Side-chain replacements in a minibinder against Vibrio flavodoxin

The surface that this binder covered on Vibrio flavodoxin was largely helical, with a nonpolar middle bordered by charged side chains, strands and loops. The binder, a miniprotein of 72 residues, lay across it with two helices and the long loop that joined them. Every structure and outcome described here was computed, and none was measured in a laboratory.

Target sequence: MHIESPLVASKNQWLHDQVECEFPTKESLEGLALYQRSLSERTLQPLSCSLEKSDDELEHFLVDFHRLTILFSILQSKRWASEAERALIVEFLTQIILAPEHALYVSFSAGEPVGAAMLTYGDDQLLVSDVIYRDKTKLEEIEKYVAELVATVQKESPAPTSILLEA

Starting binder sequence: GEYRRRDLAQLEKLSLIKGALEEYIAAVKAGEYSFEAFDDGDTPESIAEILEELLERFEEAYEIVYEEYRRQ

Structure prediction before any mutation:
């Protein structure tokens, strides 16, 4: 079964809008194009595990400083293998202008950055996308990190009706 | 008019990015971050190098937009 959500389109359009034409750099457009090509490899599924805060000593920070935006961009770039690709992604993502509908998080363990994710809020849905966590690529491990993150940062009532993971 | 407002918005955005890069590069060189949770070969030096090249490009872009803004 193929699942779709308007929040995926919203997030992708928002990221597209962070870069105007050829300014500030052509490398920013190349980074955007590289990011957009990665979207065809992603899958969307409901989060299948319980929202429970684990006993792990993770600290989650909402990105609200420009320095953390740089860190977020570096962490996200680790999804790509080559140094050249990573540099393009960093150049693209450092141009993000923060918006409350698309919360960026970075996660630390014992003072060391270990993960990042984007939370896109809709009326009754929450999309978690752009997840990087250590060197983990298995969905089960990604879901555990996402569940811990969401349990920690999503405390408002009412809770979202559904939580979707784009991985 | 319209071109002037757009250029001003771009200059403000570039100024924010440049400032954030400068702060982050200084922090990385001071050893405030390590990426040992990731086995990908990134070091403070390699990350600083990438970010310094990025900063140079944004500085260049800033000057281009500033010259356009000034002429209006």
């Amino acid at each position: 079964m193929h699942i779709e959500s308007p929040l995926v389109a919203s997030k992708n359009q928002w990221l597209h809008d962070q870069v105007e034409c050829e300014f500030p750099t052509k490398e920013s457009l190349e980074g955007l194009a590289l990011y957009q090509r990665s979207l065809s490899e992603r899958t969307l599924q409901p989060l299948s595990c319980s929202l429970e805060k684990s006993d792990d000593e993770l600290e989650h920070f909402l990105v609200d400083f420009h320095r953390l935006t740089i860190l977020f961009s570096i962490l996200q770039s680790k999804r790509w293998a080559s140094e050249a690709e990573r540099a393009l992604i960093v150049e693209f993502l450092t141009q993000i202008i923060l918006a409350p509908e698309h919360a960026l998080y970075v996660s630390f363990s014992a003072g060391e950055p270990v993960g990042a994710a984007m939370l896109t809020y809709g009326d009754d849905q929450l999309l978690v996308s752009d997840v990087i966590y250590r060197d983990k690529t298995k969905l089960e491990e990604i879901e555990k990190y996402v569940a811990e993150l969401v349990a920690t940062v999503q405390k408002e009532s009412p809770a979202p009706t559904s939580i979707l993971l784009e991985a | 008019g319209e071109y002037r407002r757009r250029d001003l918005a771009q200059l403000e955005k570039l100024s924010l990015i440049k400032g954030a890069l400068e702060e982050y590069i200084a922090a990385v060189k001071a050893g405030e971050y390590s990426f040992e949770a990731f086995d990908d070969g990134d070091t403070p030096e390699s990350i600083a190098e990438i970010l310094e090249e990025l900063l140079e490009r944004f500085e260049e872009a800033y000057e281009i937009v500033y010259e356009e803004y000034r002429r209006q």

In the starting model, the binder's first helix ran from target F23 and P24 past Q95 to H66 and I70. Its loop covered target L71, I74, L75 and V114 and brought acidic groups up to K78. Its second helix returned along target V90 and E91. Each variant was made from, and compared with, the best design up to that point, called the parent sequence.

1. The binder loop received S to N at position 34 and F to N at position 35. S34 had only grazed target E112 and P113, whereas F35 had rested against L71, I74, L75 and P113. The pair was computed to be unfavorable. N34 still brushed target E112, but N35 found no lasting partner, and binder Y33 left target F108. Removing a ring from a nonpolar patch was the likelier cause, although neither replacement was tested alone.

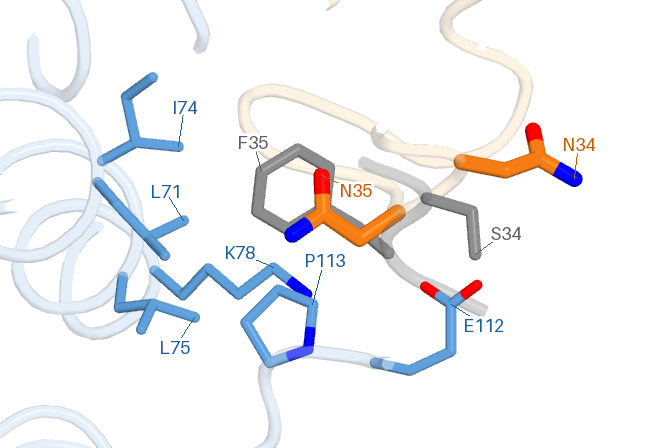
S to N at position 34 and F to N at position 35 near target L71, I74, L75 and P113, with old side chains gray, new ones orange and target residues blue. Dashes in these pictures mark polar contacts in a single prediction; the discussion ignores those that don't recur across predictions.

2. In the second helix, I to M at position 50 changed a residue that had leaned on target E83. The calculation favored this variant, and it became the parent sequence. M50 lay against target A87 and V90, while binder L51 and L54 gave up contacts with target I74 and V90, respectively. The longer, unbranched methionine probably reached a nonpolar spot that suited it better than the glutamate had suited isoleucine.

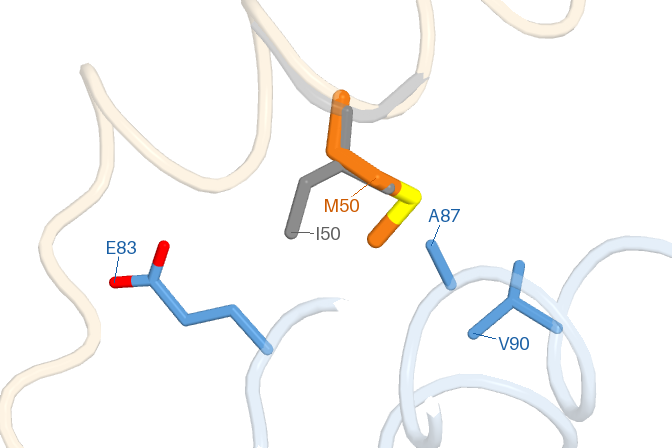
I to M at position 50, with target E83, A87 and V90.

3. L to Y at position 21 and L to F at position 51 altered one leucine in each helix, both of which had touched target I70. The variant underperformed in silico by a wide margin. Both rings still met target I70, with Y21 also reaching T94 and F51 reaching I74 and V90, but the binder shifted on the target. The added bulk may have been too much for the original seating.

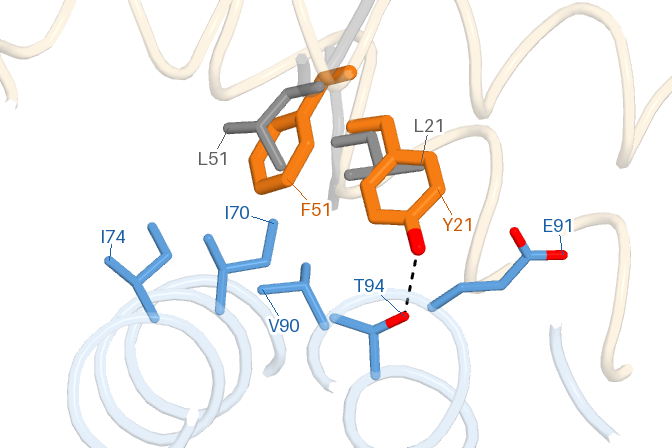
L to Y at position 21 and L to F at position 51, with target I70, I74, V90 and T94.

4. K to T at position 13 was combined with A to W at position 61. K13 had hydrogen-bonded to the backbone of target Q18 and lain along F23 and Q95, and A61 had touched target P24. This combination was disfavored by the calculation. W61 spread over target F23, P24 and T25 and hydrogen-bonded to the F23 backbone, while T13 scarcely reached target I97. Binder F58 lost target P24, so the tryptophan may have displaced a useful neighbor, though this variant could not apportion the cost.

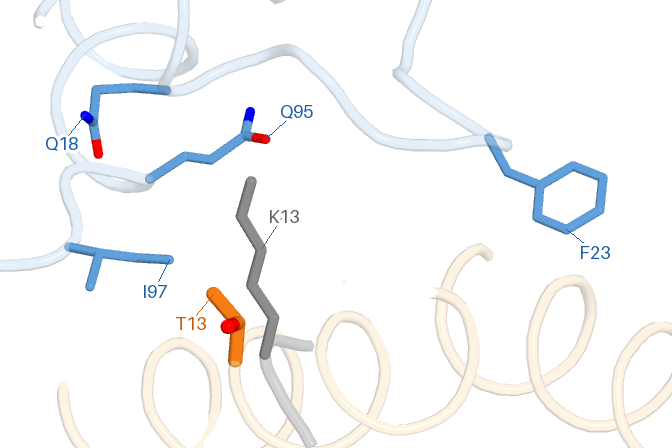
K to T at position 13, with target Q18, F23, Q95 and I97.

5. The first helix took K to V at position 13 and A to H at position 20. K13 had engaged target Q18, F23 and Q95, and A20 had sat against target H66 and I70. The result was computed to be strongly unfavorable. The binder could not be placed reliably, so no new contacts could be read. One possibility was that histidine did not fit where a methyl group had faced the target helix.

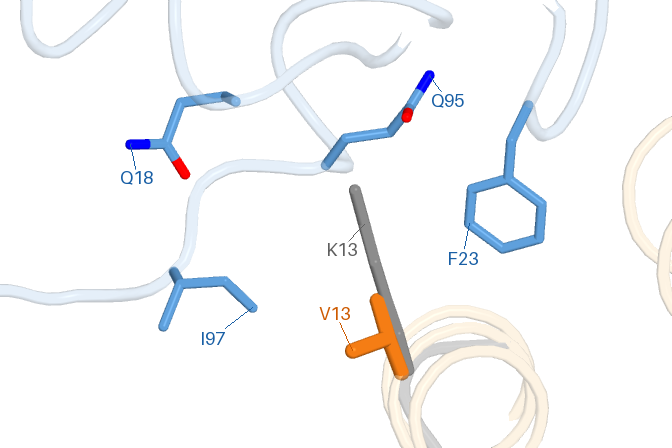
K to V at position 13, overlaid on the parent's pose, with target Q18, F23, Q95 and I97.

6. A to L at position 37 and D to Q at position 40 both fell in the loop, where A37 had touched target V114 and D40 had formed a salt bridge with target K78. The variant underperformed the parent sequence in silico. L37 lay on target I74 and L75, with a backbone hydrogen bond to K78, and Q40 had no consistent contact. Binder F35 also lost target L75. Either a rearranged loop or the missing negative charge could have been responsible.

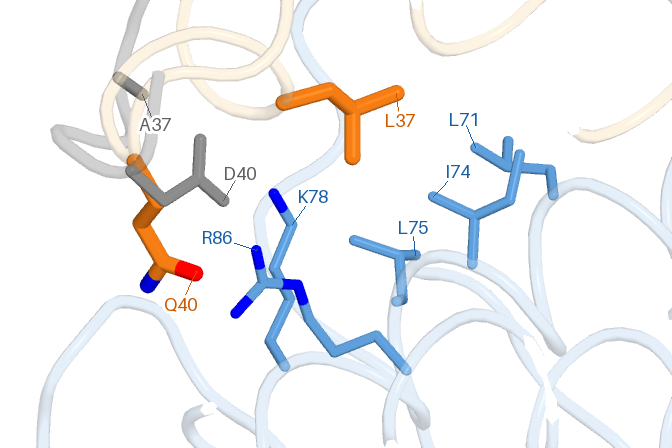
A to L at position 37 and D to Q at position 40, with the old binder overlaid on the new pose near target I74, L75, K78 and R86.

7. I to E at position 17 was paired with Y to F at position 24. I17 had contacted target Q95, and Y24 had covered target R67, I70, L71 and I74. The pair was computed to be about neutral and was not kept. E17 stayed on target Q95, and F24 retained all of the tyrosine's partners except R67. The ring seemed able to cover this nonpolar patch without its hydroxyl, although opposing effects of the two replacements could have cancelled.

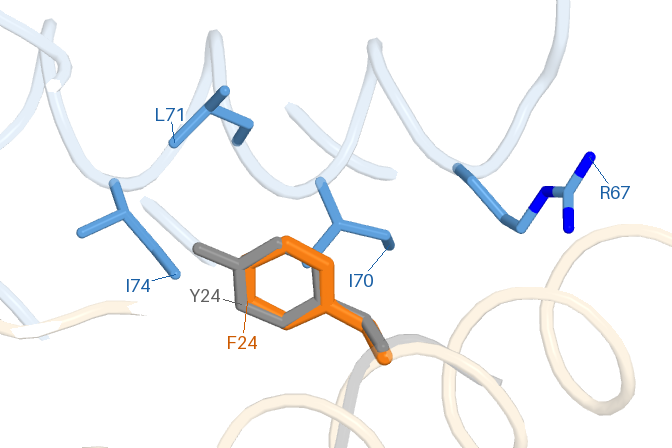
Y to F at position 24, with target R67, I70, L71 and I74.

8. E to D at position 32 shortened a loop residue that had formed a salt bridge with target R67. The calculation showed no real preference, and the parent sequence stayed. D32 made no persistent contact with the target, which suggested that the bridge had contributed little.

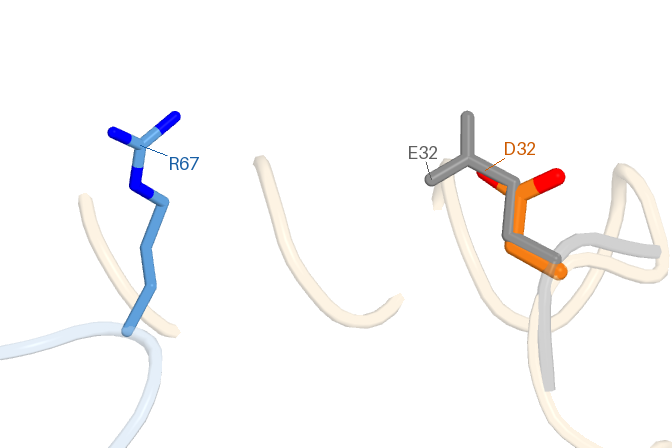
E to D at position 32, with target R67.

9. R to K at position 57 changed a residue of the second helix that had lain against target E27 and paired with the charges of both E27 and E91. In silico the variant ran about level with the parent sequence, and it was set aside. K57 kept both salt bridges, and binder D40 gained one with target R86. Either positive side chain appeared to satisfy the two glutamates.

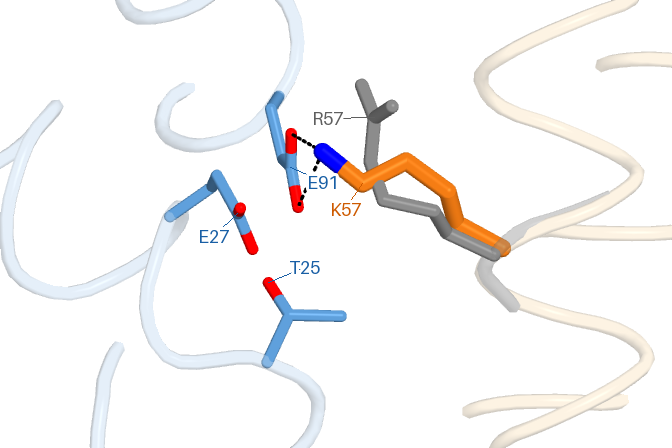
R to K at position 57, with target T25, E27 and E91.

10. E to S at position 32 removed the charge that had paired with target R67. The computed outcome was essentially unchanged, and E32 was retained. Like aspartate, serine had no regular partner on the target, further evidence that this salt bridge was dispensable. Surface charge pairs often add little because water solvates the separated groups well.

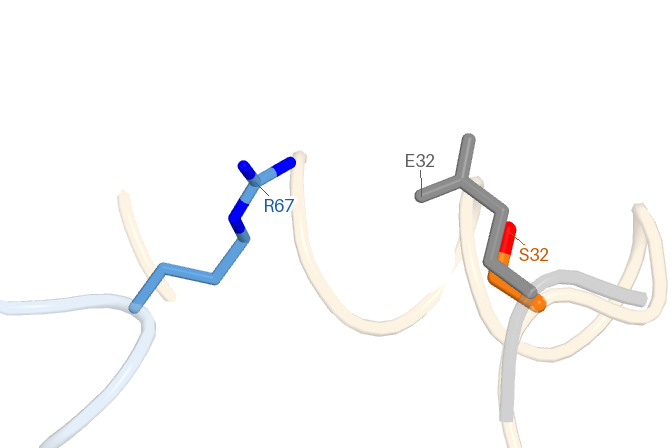
E to S at position 32, with target R67.

11. L to Y at position 54 enlarged a side chain that had rested on target E91. The calculation disfavored it. Y54 touched target E91 and T94 and hydrogen-bonded to T94 and Q95, while binder K13 slipped off target F23. These contacts did not readily explain the result, though fitting a large ring and stripping water from its hydroxyl may have cost more than the new bonds returned.

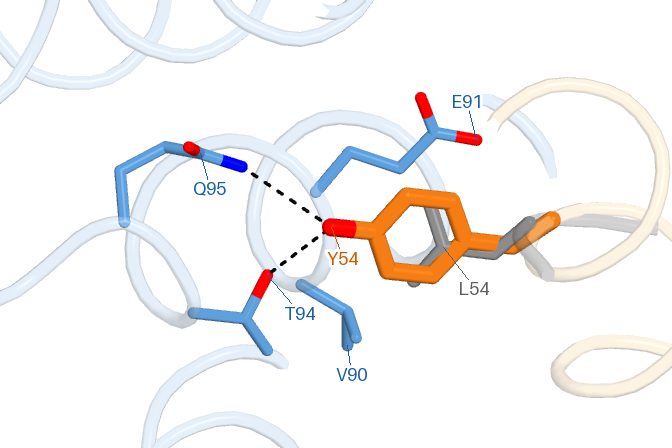
L to Y at position 54, with target V90, E91, T94 and Q95.

12. F to L at position 38 came with D to E at position 40. F38 had nestled among target L75, K78, V114 and R134, and D40 had paired with target K78. Together the replacements were computed to be unfavorable. L38 kept the ring's partners apart from K78, E40 held no stable contact, and binder D39 lost its backbone hydrogen bond to target D135. Since both replacements preserved general chemical character, this stretch probably depended on exact shape and reach.

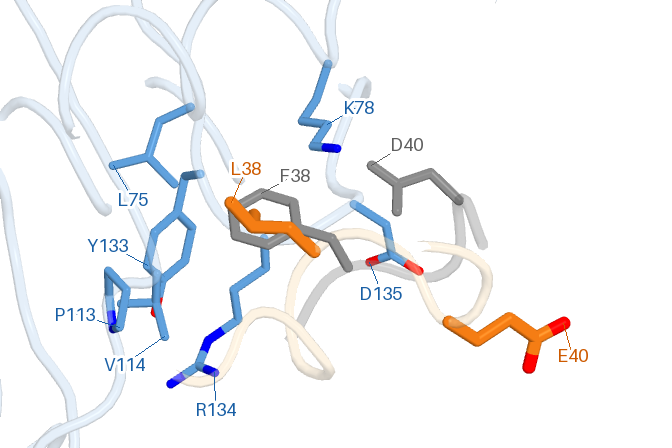
F to L at position 38 and D to E at position 40, with target L75, K78, V114, R134 and D135.

13. Q to V at position 10 altered a residue of the first helix that had hydrogen-bonded to target E20 and touched F23. The calculation neither favored nor disfavored the variant, so it was not carried forward. V10 still met target F23, and binder R6 gained a salt bridge with target E22. The glutamine's hydrogen bond was apparently minor, or its loss was offset.

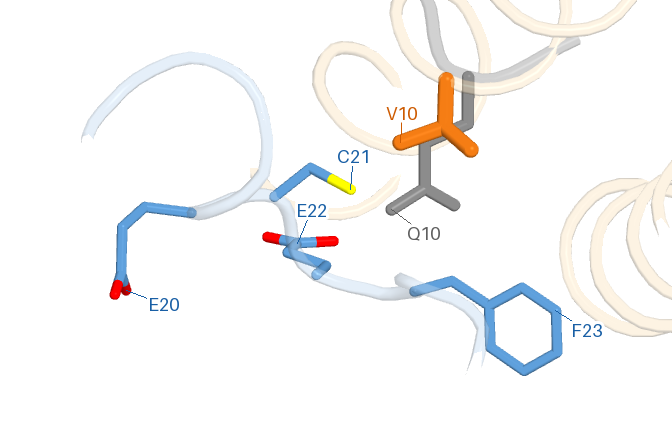
Q to V at position 10, with target E20, C21, E22 and F23.

14. K to T at position 13 was made alone, replacing the lysine that had reached target Q18, F23 and Q95. It was computed to make little difference, and the parent sequence stood. T13 merely brushed target I97, and binder Q10 moved from target F23 to C21. The lysine's contacts therefore seemed expendable, which pointed to W61, alone or together with T13, as the liability in variant 4.

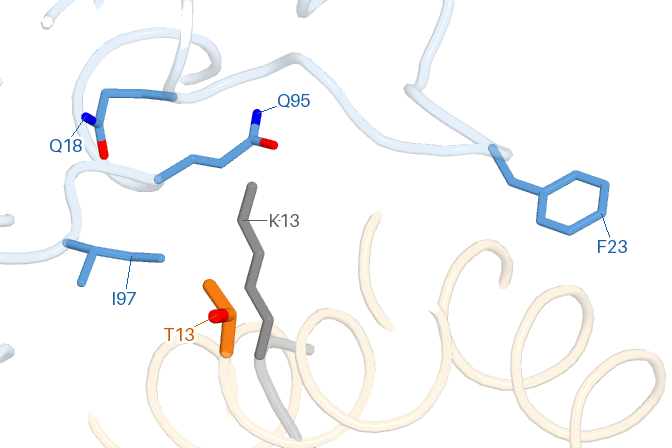
K to T at position 13, with target Q18, F23, Q95 and I97.

15. Q to L at position 10 was joined with Y to F at position 24. Q10 had engaged target E20 and F23, and Y24 had lain over target R67, I70, L71 and I74. The calculation heavily disfavored this variant. It yielded no trustworthy placement of the binder, leaving no contacts to explain the drop. Valine at position 10 and F24 had each appeared in a neutral variant, so suspicion fell on leucine specifically or on the combination.

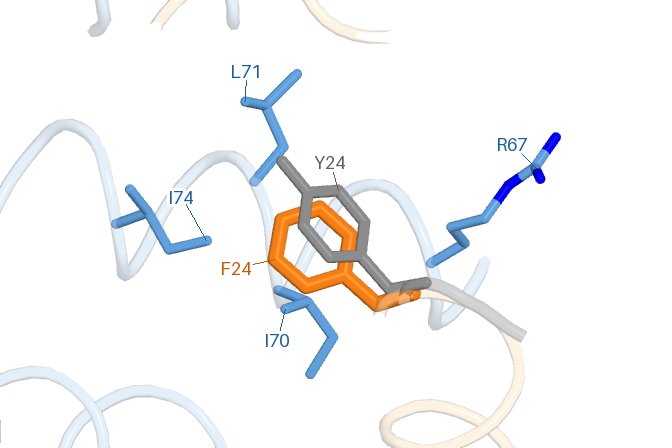
Y to F at position 24, overlaid on the parent's pose, with target R67, I70, L71 and I74.

16. K to D at position 13 and I to T at position 17 changed two residues that had both touched target Q95, with K13 also reaching Q18 and F23. In silico, the variant underperformed. D13 only skimmed target H66 and I97, T17 only skimmed target H66 and T94, and binder A20 lost target I70. Shortening both side chains may have left this part of the helix poorly supported, and the charge reversal could also have mattered.

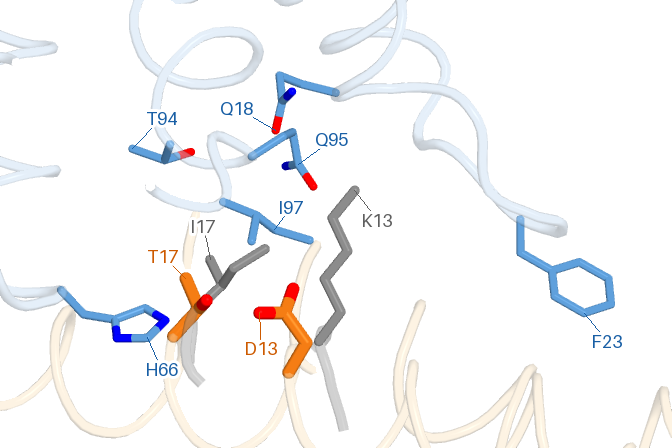
K to D at position 13 and I to T at position 17, with target Q18, F23, H66, T94, Q95 and I97.

17. K to S at position 13 accompanied D to R at position 39. K13 had contacted target Q18, F23 and Q95, and D39 had made a backbone hydrogen bond to target D135. The computed effect was unfavorable. S13 hardly touched target I97, while R39 lay against target R86, bringing two positive charges together. Because a small polar residue had been tolerated at position 13, repulsion in the loop was the more plausible cause, though it was not isolated.

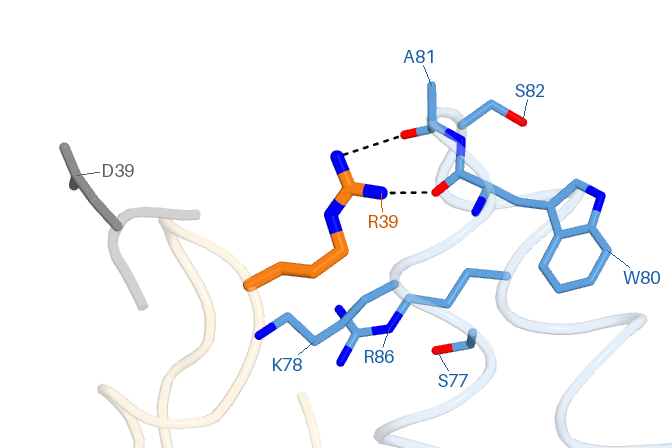
D to R at position 39, with the old binder overlaid on the new pose near target K78, W80 and R86.

18. Y to F at position 24 was combined with R to K at position 57. Y24 had covered target R67, I70, L71 and I74, and R57 had bridged target E27 and E91. The variant outperformed the parent sequence in silico and took its place. F24 lay on target R67, I70 and L71, and K57 kept both salt bridges. In the binder loop, Y33 gained target P113, S34 hydrogen-bonded to target E112, F38 reached target I132, and E36 no longer sat near the like charge of E112. Better seating of the loop may have explained the gain. K57 alone had been neutral, so F24 probably contributed, but it was never tested by itself.

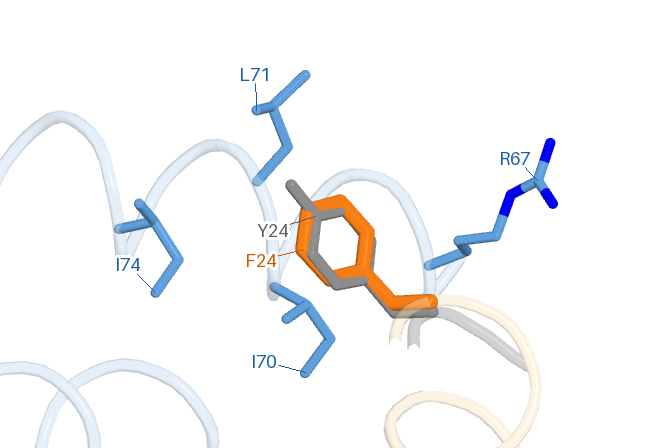
Y to F at position 24, with target R67, I70, L71 and I74.

Variant 18 was the best design overall. It carried Y to F at position 24, I to M at position 50 and R to K at position 57. The calculation favored it over the starting binder, and its interface was predicted with confidence.

Final binder sequence: GEYRRRDLAQLEKLSLIKGALEEFIAAVKAGEYSFEAFDDGDTPESIAEMLEELLEKFEEAYEIVYEEYRRQ

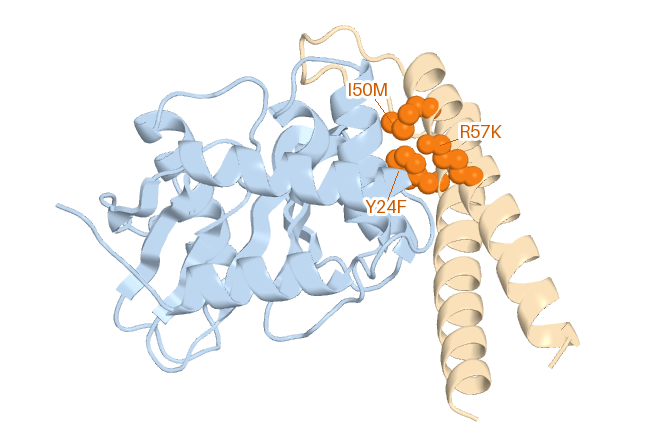
The whole final complex, with the target pale blue, the binder pale orange and the side chains that differ from the start as orange spheres.

For this target, the predictions favored closely fitted nonpolar cover over I70, L71, I74 and L75. On the binder, that meant phenylalanines at positions 24, 35 and 38, leucines at 21 and 51, and a small alanine at 20. Methionine at position 50, facing target A87 and V90, was the only replacement favored on its own. Around this core, the preferred designs matched the target's charges, with aspartates at binder positions 40 and 42 near target K78 and R86, and a positive side chain at 57 between target E27 and E91. Binder position 32 accepted aspartate or serine, position 10 valine and position 13 threonine, all without computed gain.

The predictions went against variants with larger rings at binder positions 20, 21, 51, 54 or 61, even where those rings added contacts. They also went against variants that removed the loop phenylalanines, altered D40, set arginine beside target R86, shortened positions 13 and 17 together, or combined L10 with F24. Apart from position 54, these cautions came from paired replacements and applied most firmly to the pairs. On the whole, the calculation preferred side chains that preserved the seating of the helices and loop over those that simply offered more surface or more hydrogen bonds.